Mutating an antibody Fv against UPF0235 protein GF371_04625

The target, UPF0235 protein GF371_04625 from a Candidatus Woesearchaeota archaeon: MARILAKYIKDNKLQVRIIPNSGRNEILGWDSSRKELKIKINAPPEKNKANTELLKFLKKELKRPVELIKGNKSRTKTVLVH

The starting Fv, numbered sequentially along each chain (H: heavy, L: light; target residues unprefixed): VH: DVQLQESGPGLVKPSQSLSLTCSVTGYSSYKIQLFNWIRQFPGNKLEWMGYIMPAGGRNYNPSLKNRVSITRDTSKNQFFLKLNSVTAEDTARYYCTRMTFDNEYWGQGTLVTVSA VL: DIVMTQSQKFMSTSVGDRVSITCKASQNINQILAWYQQKPGQSPKLLIYSASSRSTGVPDRFTGSGSGTDFTLTINNMKSEDLADYFCQQDYGDTYTFGAGTKLELK

This is the structural model for those sequences.
Amino acid sequence: MARILAKYIKDNKLQVRIIPNSGRNEILGWDSSRKELKIKINAPPEKNKANTELLKFLKKELKRPVELIKGNKSRTKTVLVH
Amino acid sequence: DVQLQESGPGLVKPSQSLSLTCSVTGYSSYKIQLFNWIRQFPGNKLEWMGYIMPAGGRNYNPSLKNRVSITRDTSKNQFFLKLNSVTAEDTARYYCTRMTFDNEYWGQGTLVTVSA
Amino acid sequence: DIVMTQSQKFMSTSVGDRVSITCKASQNINQILAWYQQKPGQSPKLLIYSASSRSTGVPDRFTGSGSGTDFTLTINNMKSEDLADYFCQQDYGDTYTFGAGTKLELK
């Protein structure tokens, strides 16, 4: 849901930790100790596939353009939200 | 399910500060949620005052000219509203709310009257 | 600051009617629009979020539509329990703003 998810953006950036190889895309919750959204991604762990699916999912949920700016090879990522 | 209850003084003198507490049961900081303070004036007009997230992020209505602050006590599952330098125009019913992806839960609200 | 305008403060209606309540935003808010119902003596209740999605427990006679600046809440087959104040609200911008409300009354 765009209205509450957008409130986790700071300085136009969203911090996420992905769990690839999931049966569906799903926001699991906020990890307050890591300051990250924990997100299941319906894609294999290959970096291009999981990253593409993450950006597609976040664009849909935020209804705003998004771009991966950090963590291309990591499960912990920074997404720029336009 | 999460329940909310507003509490605080019902009468405040002009120029003083208004302080309210939102007590929350069943709260978990892991859930994607935020908590708002919203007031409703005589005549039913609604005004959003600000929100706080479980992680501490907050945002305020700029029309309140920095008179408002929202804080939390995670050990007691409480969120607080402070509104400084009140006038009669701040007389309203004050609500705390819990916003989720697909829902928004409101307390019963507490009436605050600002009068000399 | 995004101004939400509900042009009609009052609407007269009858049980069984189809009622449409309008809300106009001062700028594009995409679909980030909510509708609230408030009955006398009660707190507001979320009916519709994201312009057209019903909140939990909301009867399907309540439908929301619109995108951009023009939004409508429609009540099909009006019931006496639907007599209330209805508010639109945007949370697209940095601040949330509400319409002034529309009160449904019996003819």

All structures and effects described here were computed, and no binding was measured.

The first mutant changed H:Leu34 to Phe in CDR-H1, and predicted binding was reduced. Neither version could be placed reliably on the target, so no contact explained the difference. The leucine stayed.

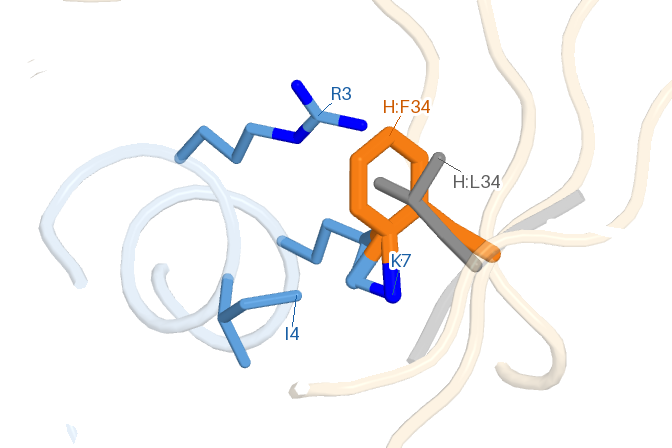
H:Leu34 to Phe near target Arg3, Ile4 and Lys7, with the old side chain gray, the new orange and the target blue. In every panel, a dashed line is a polar contact in that particular model; the text counts only contacts that most of the models share.

Changing H:Phe101 to Asn in CDR-H3 raised computed binding sharply. Where there had been no defined binding mode, the asparagine lay against Ala2, paired its main chain with that of Arg3, and hydrogen-bonded to the backbone of Arg3, Ile4, Leu5 and Glu61. An amide can satisfy exposed peptide groups as a phenyl ring cannot, which probably anchored the loop. This became the working design.

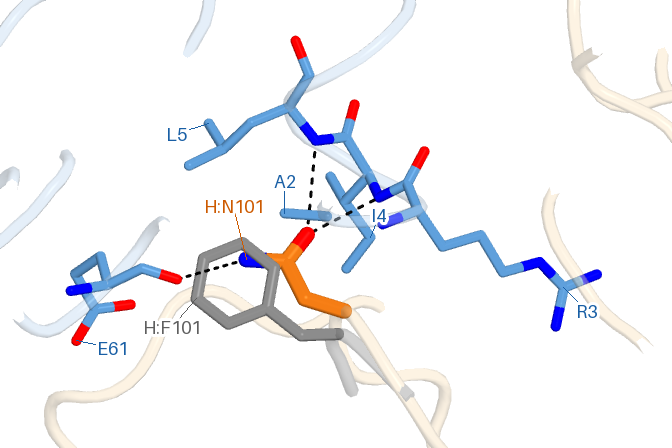
H:Phe101 to Asn by Ala2, Arg3, Ile4, Leu5 and Glu61, with the old binder superposed on the new pose.

Next came H:Ile32 to Phe, H:Leu34 to Arg and L:Gln89 to Met, which together improved predicted binding and were kept. H:Phe32 retained the isoleucine's packing on Ile4, Leu5 and Ile27 and its main-chain hydrogen bond to Glu61, perhaps filling that hydrophobic patch better. H:Arg34 still touched Ile4 and added a hydrogen bond to Tyr8, though it sat near the like-charged Lys7. L:Met89 gave up a hydrogen bond to Arg3. The gain could not be assigned to any one mutation.

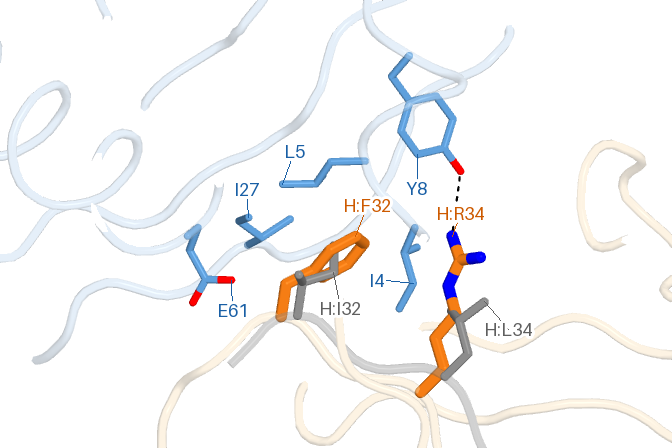
H:Ile32 to Phe and H:Leu34 to Arg, with Ile4, Leu5, Tyr8, Ile27 and Glu61.

Combining H:Phe32 to Tyr, H:Met99 to Gln and L:Asp91 to Glu was computed to be strongly unfavorable. The tyrosine covered the same patch but lost the bond to Glu61. H:Gln99 still contacted Arg3 and Ile4, and L:Glu91 preserved the salt bridge to Arg3. These modest differences hardly accounted for the drop, and the set was discarded.

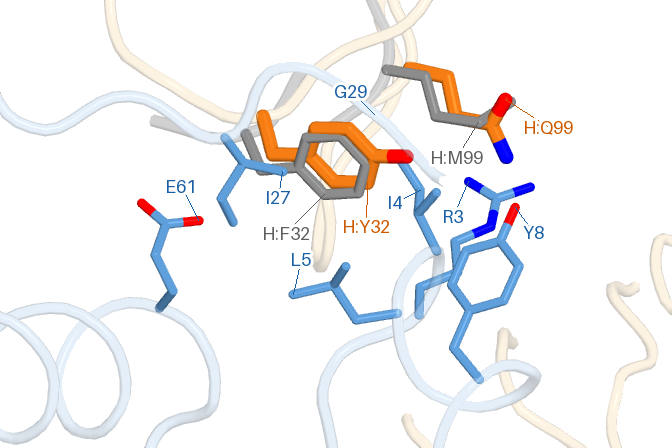
H:Phe32 to Tyr and H:Met99 to Gln among Arg3, Ile4, Leu5, Tyr8, Ile27, Gly29 and Glu61.

With H:Phe32 to Asp, framework L:Tyr49 to Ile and L:Asp91 to Gly, computed binding fell steeply, and the Fv no longer docked convincingly. The mutant put a charge where the ring had met hydrophobic side chains, and removed both a tyrosine resting on Arg3 and a salt bridge to it. Any of these could have been costly.

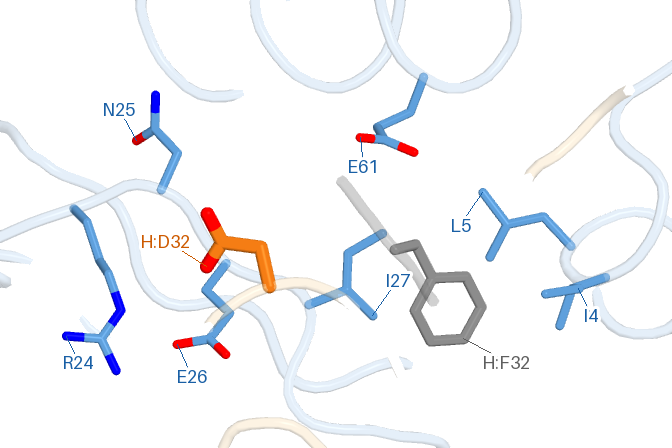
H:Phe32 to Asp, superposed on the earlier pose, near Ile4, Leu5, Arg24 to Ile27 and Glu61.

A mutant carrying H:Asp102 to Gly, L:Ile32 to Val, L:Ser50 to Pro and L:Tyr92 to His had greatly reduced predicted binding and no trustworthy placement. H:Asp102 had formed a salt bridge with Lys63, L:Ile32 and the main chain of L:Tyr92 had engaged Lys7, and L:Ser50 had only grazed Met1 and Arg3. Losing the ion pair or reshaping the loops with glycine and proline may have been responsible.

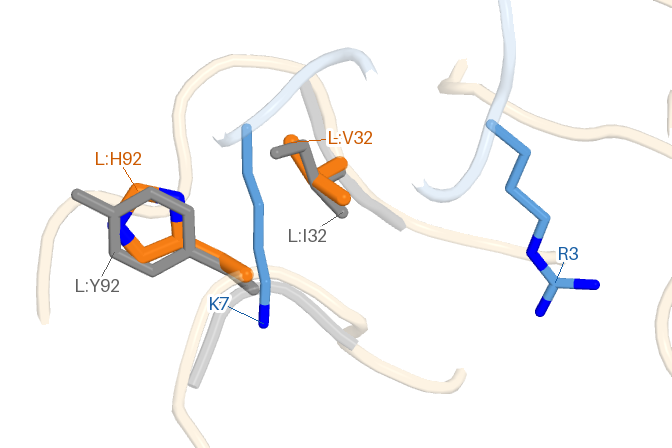
L:Tyr92 to His and L:Ile32 to Val, superposed on the earlier pose, beside Arg3 and Lys7.

L:Ile32 to Leu in CDR-L1 left predicted binding essentially unchanged. Both isomers rested against Lys7, presumably offering it much the same nonpolar surface, and the working design kept its isoleucine.

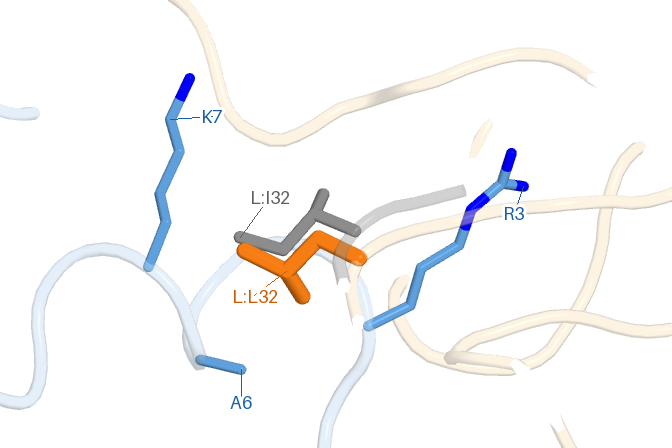
L:Ile32 to Leu, with Arg3, Ala6 and Lys7.

When H:Met99 to Gln was made alone in CDR-H3, computed binding went down. Methionine had touched both Arg3 and Ile4, whereas glutamine reached only Ile4. A polar amide was probably a poorer neighbor for their aliphatic parts, and the methionine remained.

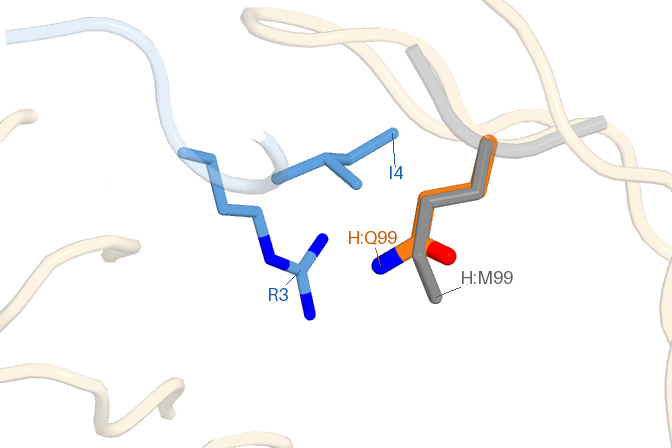
H:Met99 to Gln next to Arg3 and Ile4.

The combination of H:Met53 to Gln, H:Ala55 to Asp, H:Glu104 to Asp and L:Ile32 to Trp was computed to be favorable and became the working design. In CDR-H2, H:Gln53 traded packing on Leu28 for a hydrogen bond to the Trp30 backbone. H:Asp55, replacing an alanine that scarcely reached the target, paired main chains with Leu28 and formed a salt bridge with Lys38. H:Asp104 kept the salt bridge to Arg3, and L:Trp32 covered Ala6 as well as Lys7. Elsewhere, H:Phe32 reached Leu37, while H:Met99 lost its packing. The new polar contacts along the target's strands plausibly helped, but none was tested alone.

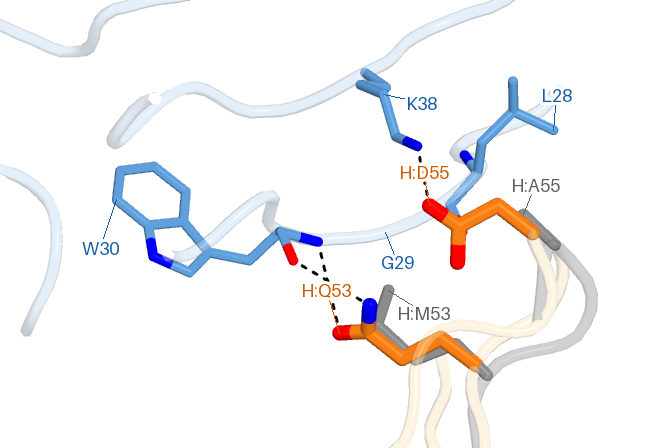
H:Met53 to Gln and H:Ala55 to Asp by Leu28, Gly29, Trp30 and Lys38, with the old binder superposed on the new pose.

L:Gly93 to Phe in CDR-L3 lowered predicted binding substantially. The ring packed against Lys7 and Tyr8, but the glycine's main-chain hydrogen bond to Lys7 disappeared, as did the H:Gln53 contacts with Gly29 and Trp30. The added bulk seemed to have shifted the Fv, and glycine was retained.

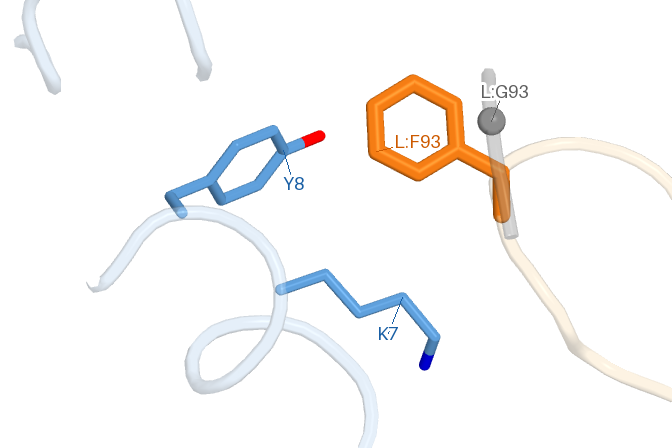
L:Gly93 to Phe beside Lys7 and Tyr8.

Computed binding dropped heavily with H:Tyr30 to Asp, H:Asp55 to Arg, H:Asn101 to Ala and L:Tyr92 to Gln, leaving no well-defined complex. Alanine lacked the amide that had bonded to the target's backbone, and arginine put a positive charge where the partner of Lys38 had been; both were likely contributors. H:Tyr30 had also leaned on Phe57, while L:Tyr92 had merely brushed Lys7.

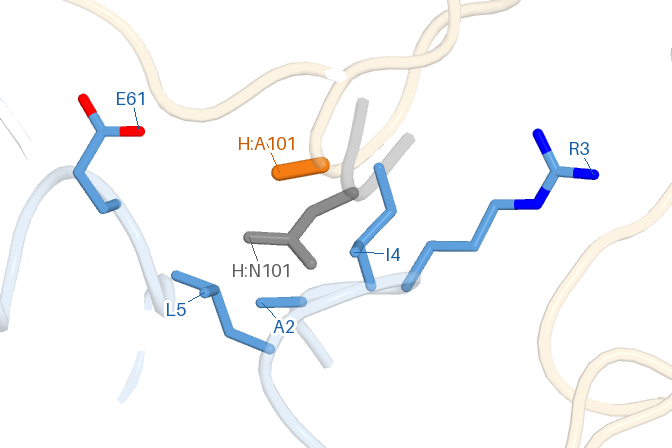
H:Asn101 to Ala, with Ala2, Arg3, Ile4, Leu5 and Glu61.

For H:Tyr30 to Pro, H:Phe32 to Val and H:Gln53 to Asn, predicted binding was much reduced and the placement uncertain. Proline replaced the ring against Phe57, valine offered less to the hydrophobic patch, and asparagine may have been too short to reach the Trp30 backbone. Their separate costs were unknown.

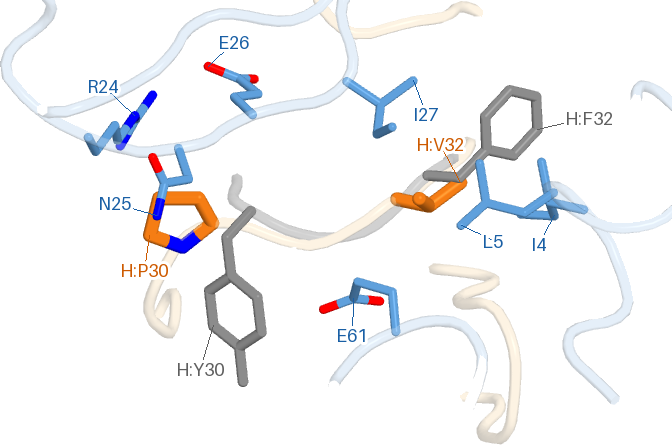
H:Phe32 to Val and H:Tyr30 to Pro near Ile4, Leu5, Arg24 to Ile27 and Glu61.

Making H:Lys31 to Arg, H:Asp55 to Gly, L:Asp91 to Ser and L:Asp94 to Leu was computed to be highly unfavorable. H:Arg31, unlike the lysine, formed a salt bridge with Glu61, and H:Gly55 still paired with the Leu28 main chain. However, the salt bridges from H:Asp55 to Lys38 and L:Asp91 to Arg3 were gone, along with the hydrogen bonds from L:Asp94 to Tyr8 and Ser32. Stripping these acids from a basic surface apparently outweighed the new ion pair.

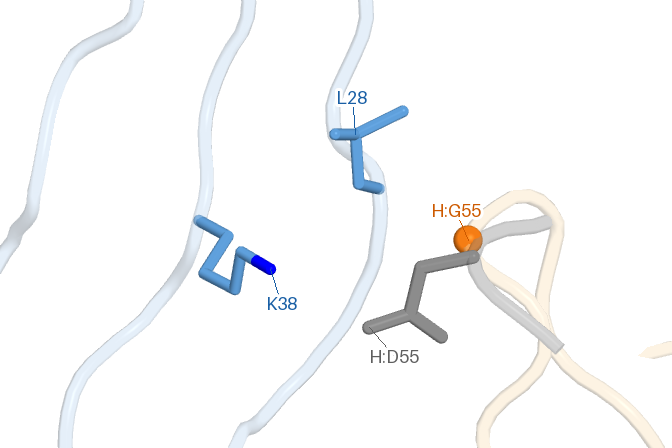
H:Asp55 to Gly beside Leu28 and Lys38.

On its own, L:Asp91 to Glu in CDR-L3 improved predicted binding and was carried forward. Both residues made the salt bridge to Arg3 and a main-chain hydrogen bond to Lys7, so the contacts did not explain the gain, though the longer side chain may have reached the arginine more comfortably. Its earlier appearance in an unfavorable mutant had been a poor guide to its effect here.

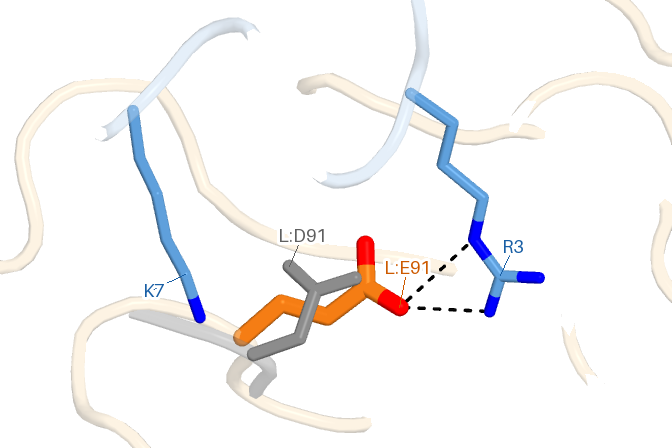
L:Asp91 to Glu, with Arg3 and Lys7.

H:Phe32 to Tyr, made singly, sent computed binding down. The ring kept Ile4, Leu5 and Ile27, and the main-chain bond to Glu61 survived, but contact with Leu37 gave way to contact with Gly29. The hydroxyl was probably ill suited to this nonpolar site, so phenylalanine stayed.

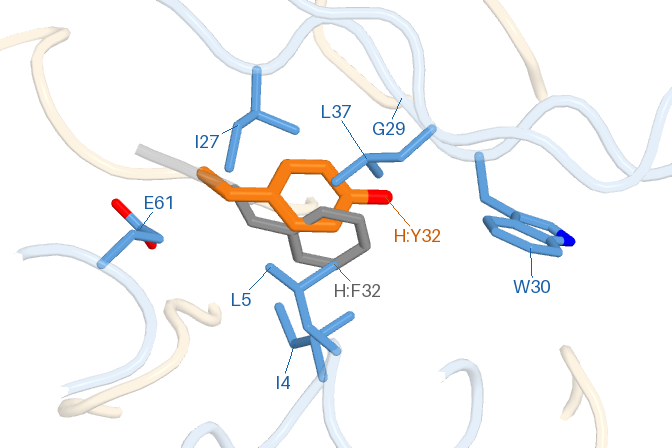
H:Phe32 to Tyr among Ile4, Leu5, Ile27, Gly29, Trp30, Leu37 and Glu61.

The best design overall was the one that gained L:Glu91, with a confidently modelled interface and far better predicted binding than the start: VH: DVQLQESGPGLVKPSQSLSLTCSVTGYSSYKFQRFNWIRQFPGNKLEWMGYIQPDGGRNYNPSLKNRVSITRDTSKNQFFLKLNSVTAEDTARYYCTRMTNDNDYWGQGTLVTVSA VL: DIVMTQSQKFMSTSVGDRVSITCKASQNINQWLAWYQQKPGQSPKLLIYSASSRSTGVPDRFTGSGSGTDFTLTINNMKSEDLADYFCMQEYGDTYTFGAGTKLELK

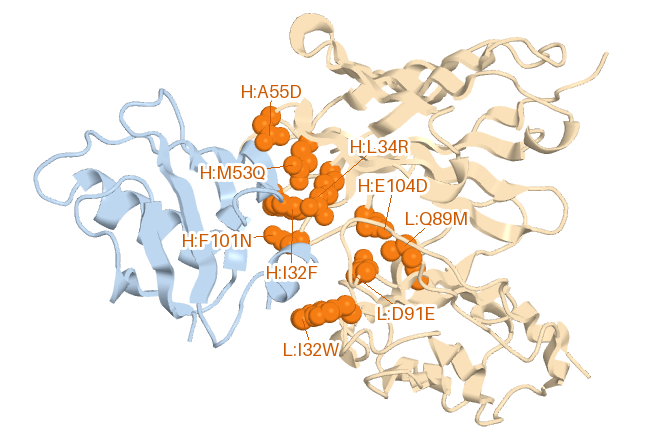
The final complex, with the target pale blue, the Fv pale orange and side chains differing from the start as orange spheres.

On this target, the predictions favored asparagine at H:101, bonding to the N-terminal backbone, and phenylalanine at H:32 against Ile4, Leu5, Ile27 and Leu37. They favored acids facing the basic residues: L:Glu91 and H:Asp104 at Arg3, H:Asp55 at Lys38 and H:Asp102 at Lys63. Support came from H:Gln53 at the Trp30 backbone, L:Trp32 over Ala6 and Lys7, and H:Arg34 and L:Asp94 at Tyr8, although these, like most of the acids, were changed only in combinations. The predictions argued against a hydroxyl on the H:32 ring, glutamine for methionine at H:99, bulk at L:Gly93, and sets of mutations that removed the salt-bridging acids.